# Antibody Fv variants against a YlmC/YmxH family sporulation protein

Target, from Eubacteriales: MNISMEQLRYKEVVSLADGTRFGYVGDLEVDTDLGQVTALIIPGRPRLLGLLGREPDRTIPWSAVRRFGEDIVLADLPGQRGD

Starting Fv, with heavy (HC) and light (LC) chains each numbered sequentially: VH: DVQLQESGPSLVKPSQTLSLTCSVTGDSRRAVMHSWIRKFPGNRLEYMGYVTSFGLTDYNPSLKSRISITRDTSKNQYYLDLNSVTTEDTATYYCANGAFKYWGQGTLVTVSA VL: DIVLTQSPATLSVTPGNSVSLSCRASQSVDIFLHWYQQKSHESPRLLIKYASTRESGIPSRFRGRGRGTRFRLSINSVETEDFGMYFCQQSKGEPFTFGGGTKLEIK

All structures and outcomes here are computed predictions, not measurements, and real binding may differ.

## Variant 1

HC Leu56→Ala + HC Thr57→Ile is predicted to weaken binding greatly. In the parent, HC Leu56 lies against target Gly69 and Leu74, while HC Thr57 only grazes target Arg67. The variant has no reliable pose, but alanine's shorter reach plausibly leaves that nonpolar surface uncovered.

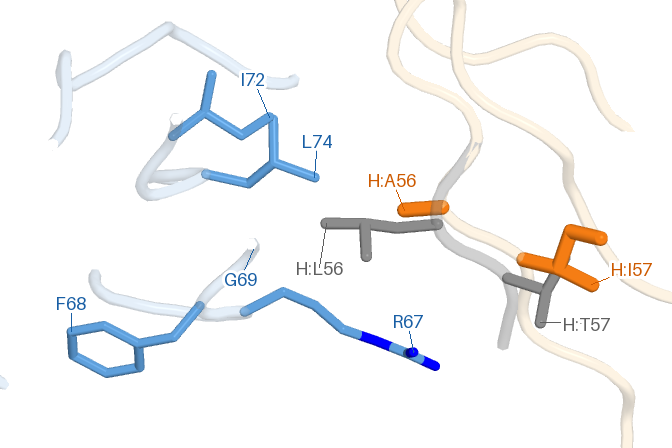
HC Leu56→Ala + HC Thr57→Ile near target Arg67, Gly69 and Leu74, with old side chains gray, new ones orange and target residues blue. Only one of the repeated predictions is pictured each time, with dashes for its possible hydrogen bonds; the text follows the consensus of the predictions, so the two can differ.

## Variant 2

LC Tyr50→Ala + LC Thr53→Met is predicted to impair binding severely, leaving the Fv's placement uncertain. LC Tyr50 hydrogen-bonds to target Asp76 and rests against both it and Pro78. Alanine offers neither ring nor hydroxyl, making it the likelier cause, since LC Thr53 has no consistent contact to lose.

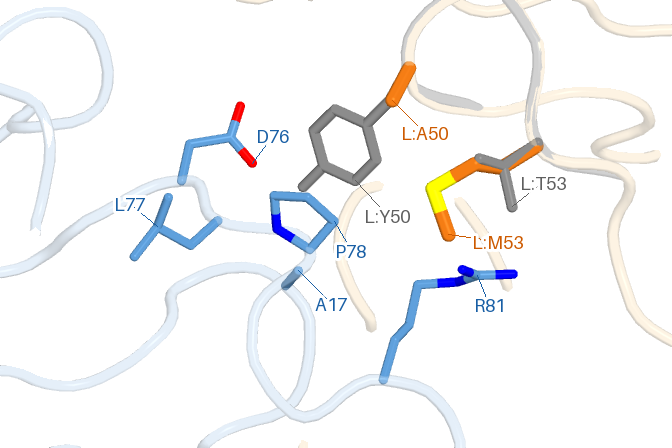
LC Tyr50→Ala + LC Thr53→Met, overlaid on the parent's pose, near target Asp76 and Pro78.

## Variant 3

With LC Ser91→Glu + LC Lys92→Tyr, the complex is predicted to be strongly destabilized. LC Ser91 hydrogen-bonds to target Asp76 and, through its backbone, to Arg66; LC Lys92 merely brushes target Ser63 and Arg66. No dependable pose emerges, though a glutamate beside target Asp76 would probably be repelled.

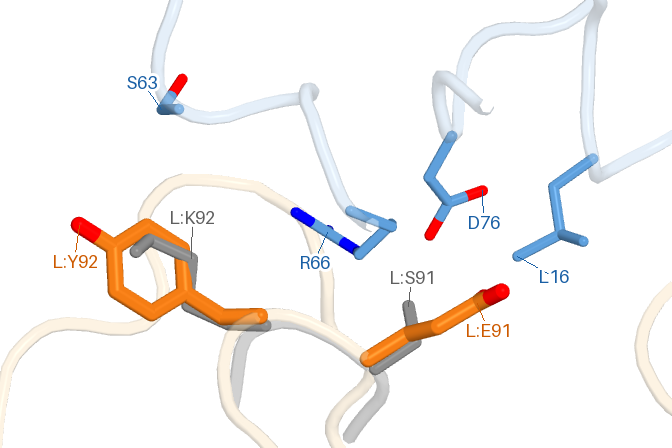
LC Ser91→Glu + LC Lys92→Tyr near target Ser63, Arg66 and Asp76.

## Variant 4

HC Asp58→Gly + LC Tyr50→Gln is predicted to weaken binding sharply, and the docking becomes uncertain. Glycine cannot keep HC Asp58's salt bridge to target Arg67. Glutamine can hydrogen-bond, but lacks the ring that covers target Asp76 and Pro78. Either loss could be responsible.

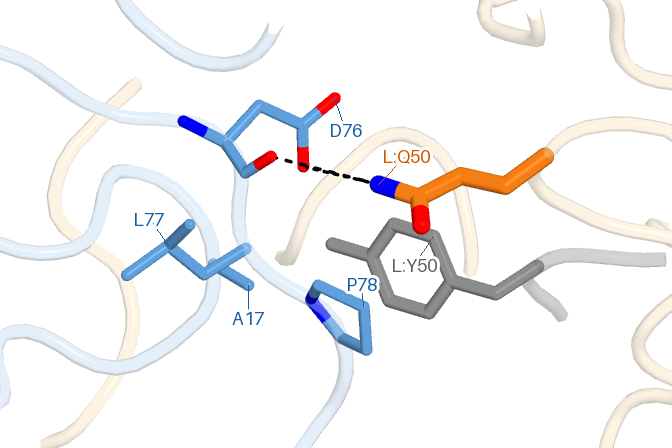
LC Tyr50→Gln near target Asp76 and Pro78.

## Variant 5

For HC Tyr50→Gln + LC Ser91→Trp, the prediction is badly impaired binding with no settled pose. HC Tyr50 is only in light contact with target Leu16 and Arg67. LC Ser91 fits closely against target Arg66 and Asp76, where a bulky indole may not find room.

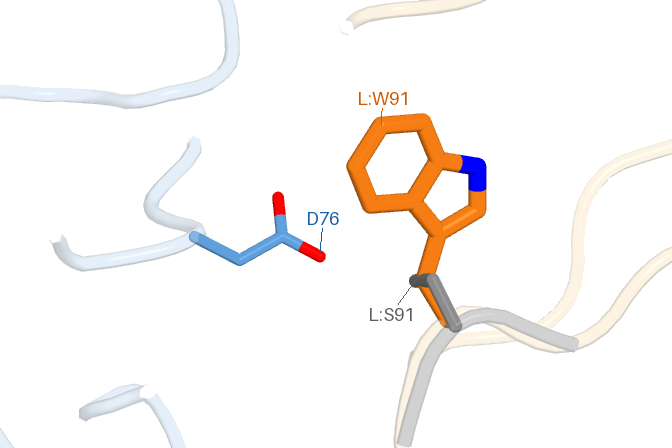
LC Ser91→Trp, overlaid on the parent's pose, beside target Asp76.

## Variant 6

LC Phe32→Ser + LC Glu94→Asp is predicted to destabilize the complex. The parent's LC Phe32 covers target Ser63, Ala64 and Asp76, and LC Glu94 pairs with target Arg67. Serine gives up the broad ring, while aspartate keeps the charge with less reach. Without a trustworthy pose, their effects cannot be separated.

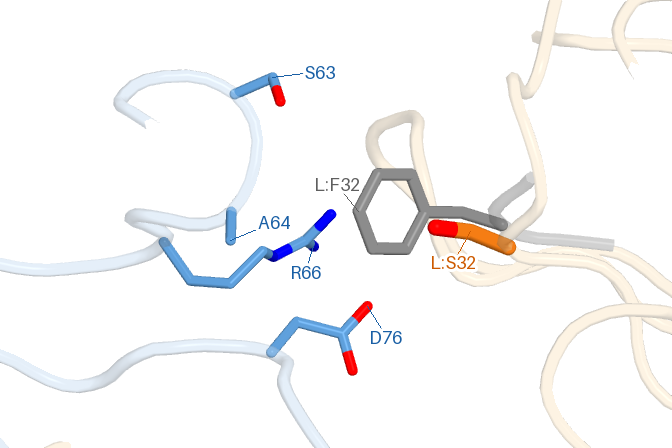
LC Phe32→Ser near target Ser63, Ala64 and Asp76.

## Variant 7

HC Phe54→Val + LC Asp30→Asn + LC Phe32→Ile is predicted to impair binding greatly. HC Phe54 sits against target Val14, Arg21, Ile72 and Leu74, a mostly hydrophobic patch, whereas LC Asp30 only skims target Ser63. The pose is unresolved, but replacing both interface rings with smaller, branched side chains likely sacrifices packing.

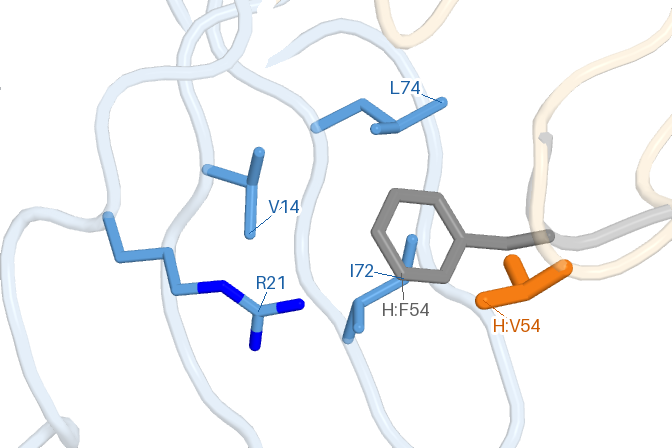
HC Phe54→Val near target Val14, Arg21, Ile72 and Leu74.

## Variant 8

HC Gly98→Leu + LC Tyr50→Trp is predicted to weaken binding, and the Fv cannot be placed reliably. Leucine adds bulk where HC Gly98 just reaches target Ala17. Tryptophan keeps a ring at LC 50, but its different shape and hydrogen-bond donor may suit target Asp76 less well than tyrosine.

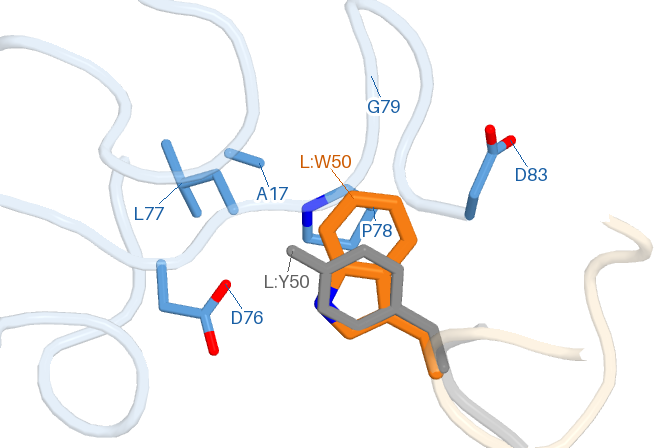
LC Tyr50→Trp near target Asp76 and Pro78.

## Variant 9

With HC Thr52→Ala + LC Asp30→Glu + LC Lys92→Leu, binding is predicted to weaken and no clear pose remains. Alanine may lose HC Thr52's contact with target Leu74. The two LC residues have only marginal contacts, around target Ser63 and Arg66, which reveal little about their role.

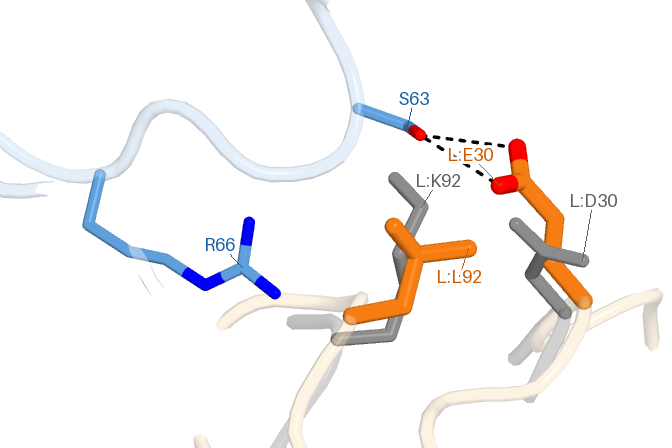
LC Lys92→Leu + LC Asp30→Glu near target Ser63 and Arg66.

## Variant 10

HC Phe54→Trp + LC Lys49→Ala + LC Thr53→Trp is predicted to leave binding about unchanged, so the parent stays. HC Trp54 still covers target Val14, Ile72 and Leu74, though not Arg21, suggesting that this patch accepts a larger ring. LC Trp53 newly reaches target Pro78 and Arg81, while framework position LC 49 stays out of contact.

Elsewhere, HC Val32 gains target Leu16 and Gly19, HC Leu56 trades target Leu74 for Arg67, and HC Arg30 loses hydrogen bonds to target Gly19 and Thr20. These gains and losses may cancel.

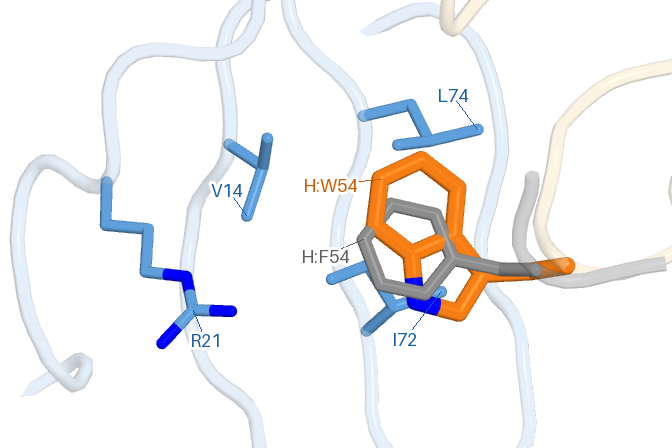
HC Phe54→Trp near target Val14, Arg21, Ile72 and Leu74.

## Variant 11

LC Lys92→Tyr + LC Glu94→Trp is predicted to make little difference to binding and is not carried forward. LC Tyr92 stays as peripheral as lysine, which points to LC Ser91→Glu as the problem in variant 3.

LC Trp94 gives up the salt bridge to target Arg67 and finds no lasting contact. New contacts may compensate: HC Leu56 and the HC Thr57 backbone engage that arginine, and HC Val32 meets target Leu16. HC Asp58 loses its packing against target Arg67 but keeps its salt bridge.

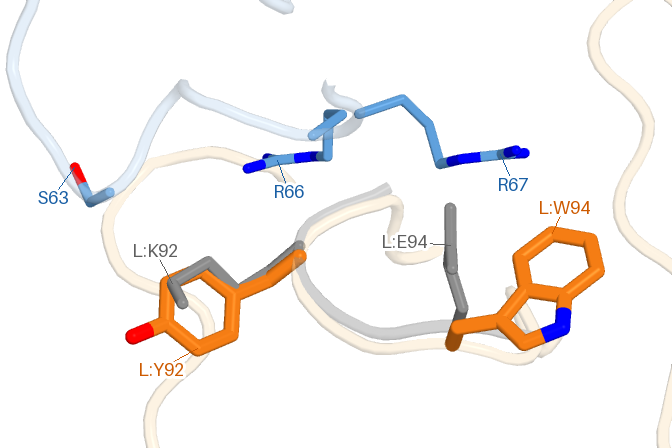
LC Lys92→Tyr + LC Glu94→Trp near target Ser63, Arg66 and Arg67.

## Variant 12

HC Arg30→Gly + HC Leu56→Ile + LC Phe32→Tyr is predicted to improve binding and becomes the parent. LC Tyr32 leaves target Ser63 and Ala64 but stays against Asp76 and hydrogen-bonds to its backbone, as the added hydroxyl would allow. HC Ile56 keeps target Leu74 and exchanges Gly69 for Arg67.

HC Gly30 retains only the backbone hydrogen bond to target Gly19, losing arginine's salt bridge and other contacts with Asp18 and its hydrogen bond to Thr20. HC Phe54 also loses target Arg21. These contacts appear dispensable here, though the gain cannot be assigned to any one mutation.

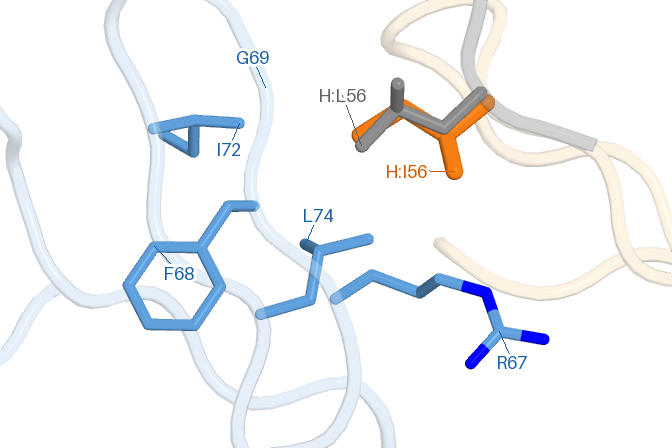
HC Leu56→Ile near target Arg67, Gly69 and Leu74.

## Variant 13

LC Ile31→Val + LC Lys92→Arg is predicted to strengthen binding, and both mutations are kept. LC Val31 meets target Pro78, which isoleucine did not consistently reach. LC Tyr32 joins it there, and the HC Thr57 backbone hydrogen-bonds to target Arg67. These additions may explain the gain better than LC Arg92, whose positive charge sits close to target Arg66 and would normally be unfavorable.

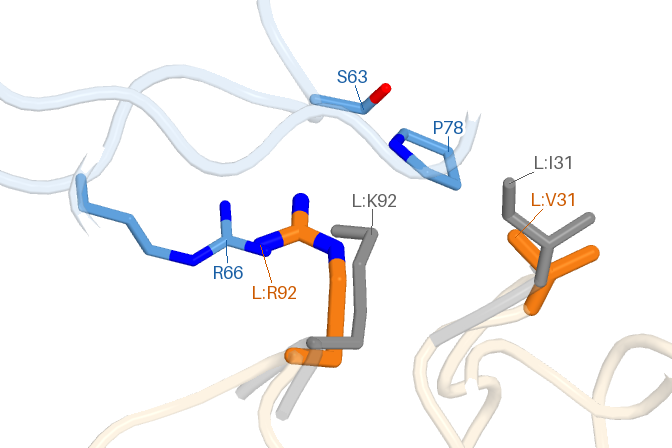
LC Lys92→Arg + LC Ile31→Val near target Ser63, Arg66 and Pro78.

## Variant 14

HC Tyr50→Gly + HC Ile56→Leu + LC Tyr50→Arg is predicted to destabilize the complex severely, with no credible pose. HC Ile56 touches target Arg67 and Leu74, but leucine worked there in the starting design, so the tyrosines are stronger suspects. Glycine may leave a gap where HC Tyr50 grazes target Arg67. Arginine at LC 50 complements target Asp76 in charge, yet may not replace the ring against Pro78.

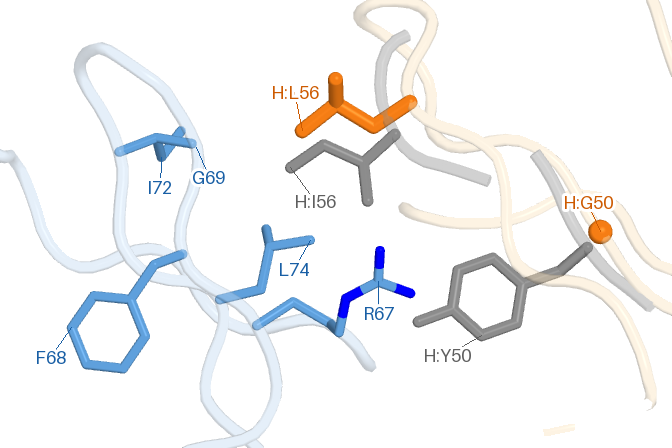
HC Ile56→Leu + HC Tyr50→Gly, overlaid on the parent's pose, near target Arg67 and Leu74.

## Variant 15

HC Gly98→Phe + HC Phe100→Tyr is predicted to stabilize the complex, making this the new parent. Where glycine only brushed target Ala17, HC Phe98 lies against target Asp18, extending CDR3's coverage of that loop. HC 100 has no persistent target contact before or after. The added ring is the more direct explanation, although the mutations are not tested apart.

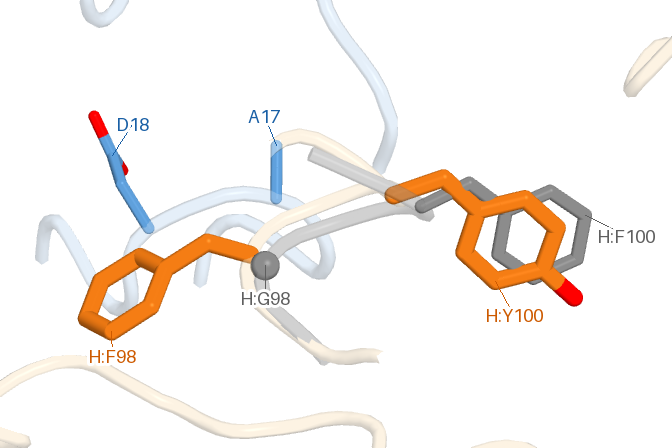
HC Gly98→Phe + HC Phe100→Tyr near target Ala17 and Asp18.

## Variant 16

For HC Phe54→Met + LC Glu94→Leu, the prediction is much weaker binding and an uncertain pose. Leucine removes the salt bridge to target Arg67, a loss that variant 11 tolerates. That casts suspicion on methionine, which is hydrophobic but may cover target Val14, Ile72 and Leu74 less well than a rigid ring.

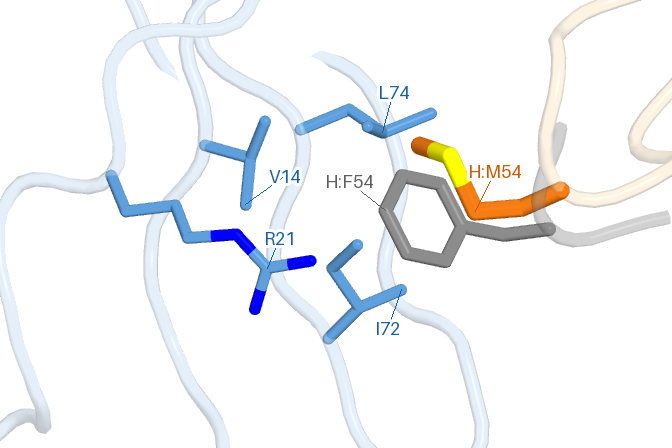
HC Phe54→Met near target Val14, Ile72 and Leu74.

## Variant 17

HC Val32→Leu + LC Tyr50→Ser is predicted to impair binding heavily, leaving no reliable pose. Leucine may crowd the spot where HC Val32 meets target Leu16. Serine keeps a hydroxyl at LC 50 but probably cannot span the distance to target Asp76 or cover Pro78.

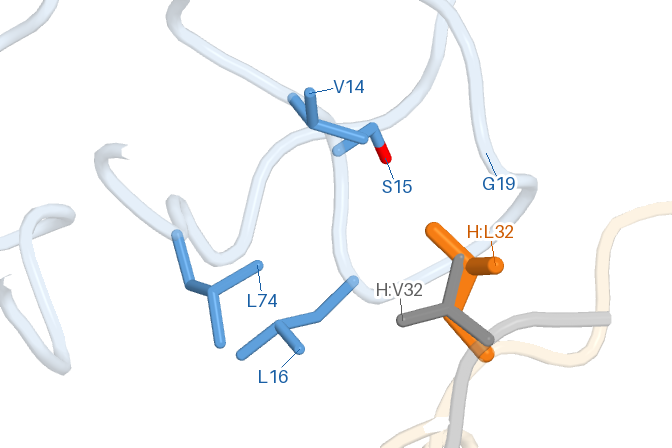
HC Val32→Leu near target Leu16 and Gly19.

## What the target wants from a binder

The best design is variant 15, which also carries the mutations of variants 12 and 13. It is predicted to bind far better than the starting Fv, with moderate confidence in its interface.

Final sequence: VH: DVQLQESGPSLVKPSQTLSLTCSVTGDSRGAVMHSWIRKFPGNRLEYMGYVTSFGITDYNPSLKSRISITRDTSKNQYYLDLNSVTTEDTATYYCANFAYKYWGQGTLVTVSA VL: DIVLTQSPATLSVTPGNSVSLSCRASQSVDVYLHWYQQKSHESPRLLIKYASTRESGIPSRFRGRGRGTRFRLSINSVETEDFGMYFCQQSRGEPFTFGGGTKLEIK

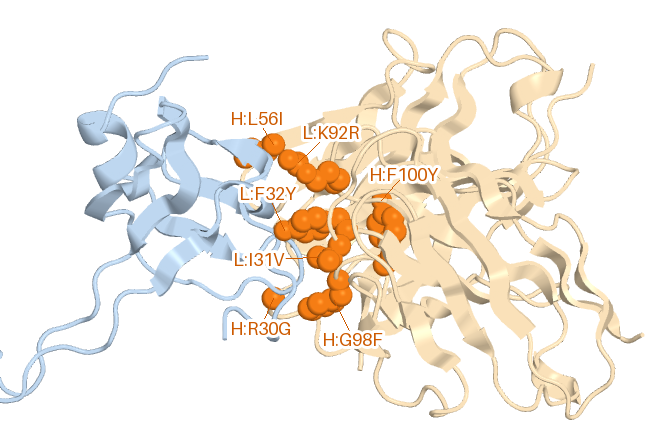
The final complex, with the target pale blue, the binder pale orange and side chains that differ from the start as orange spheres.

The predictions favor aromatic coverage of two target sites. On the strand patch of Val14, Ile72 and Leu74, they favor phenylalanine or tryptophan at HC 54, flanked by HC Thr52 and Ile56. At target Asp76 and Pro78, they favor LC Tyr32 and Tyr50, which combine packing with hydrogen bonds, supported by LC Val31. Every variant replacing LC Tyr50 fares worse, though each also carries other mutations.

Between these sites, the modelled complex holds target Arg67 with salt bridges from HC Asp58 and LC Glu94, the latter apparently replaceable, and hydrogen bonds from HC Tyr50 and the HC Thr57 backbone. Target Arg66 bonds to the backbone of the small LC Ser91. The target loop from Leu16 to Gly19 takes nonpolar contacts from HC Val32, Met33, Phe98 and Ala99, plus a backbone hydrogen bond from HC Gly30, with no apparent need for a salt bridge to Asp18.

The predictions argue against nonaromatic residues at HC 54 or LC 32, replacing either Tyr50, trimming HC 56 to alanine, and putting bulk or negative charge at LC 91. All of these preferences are inferred from combined mutations.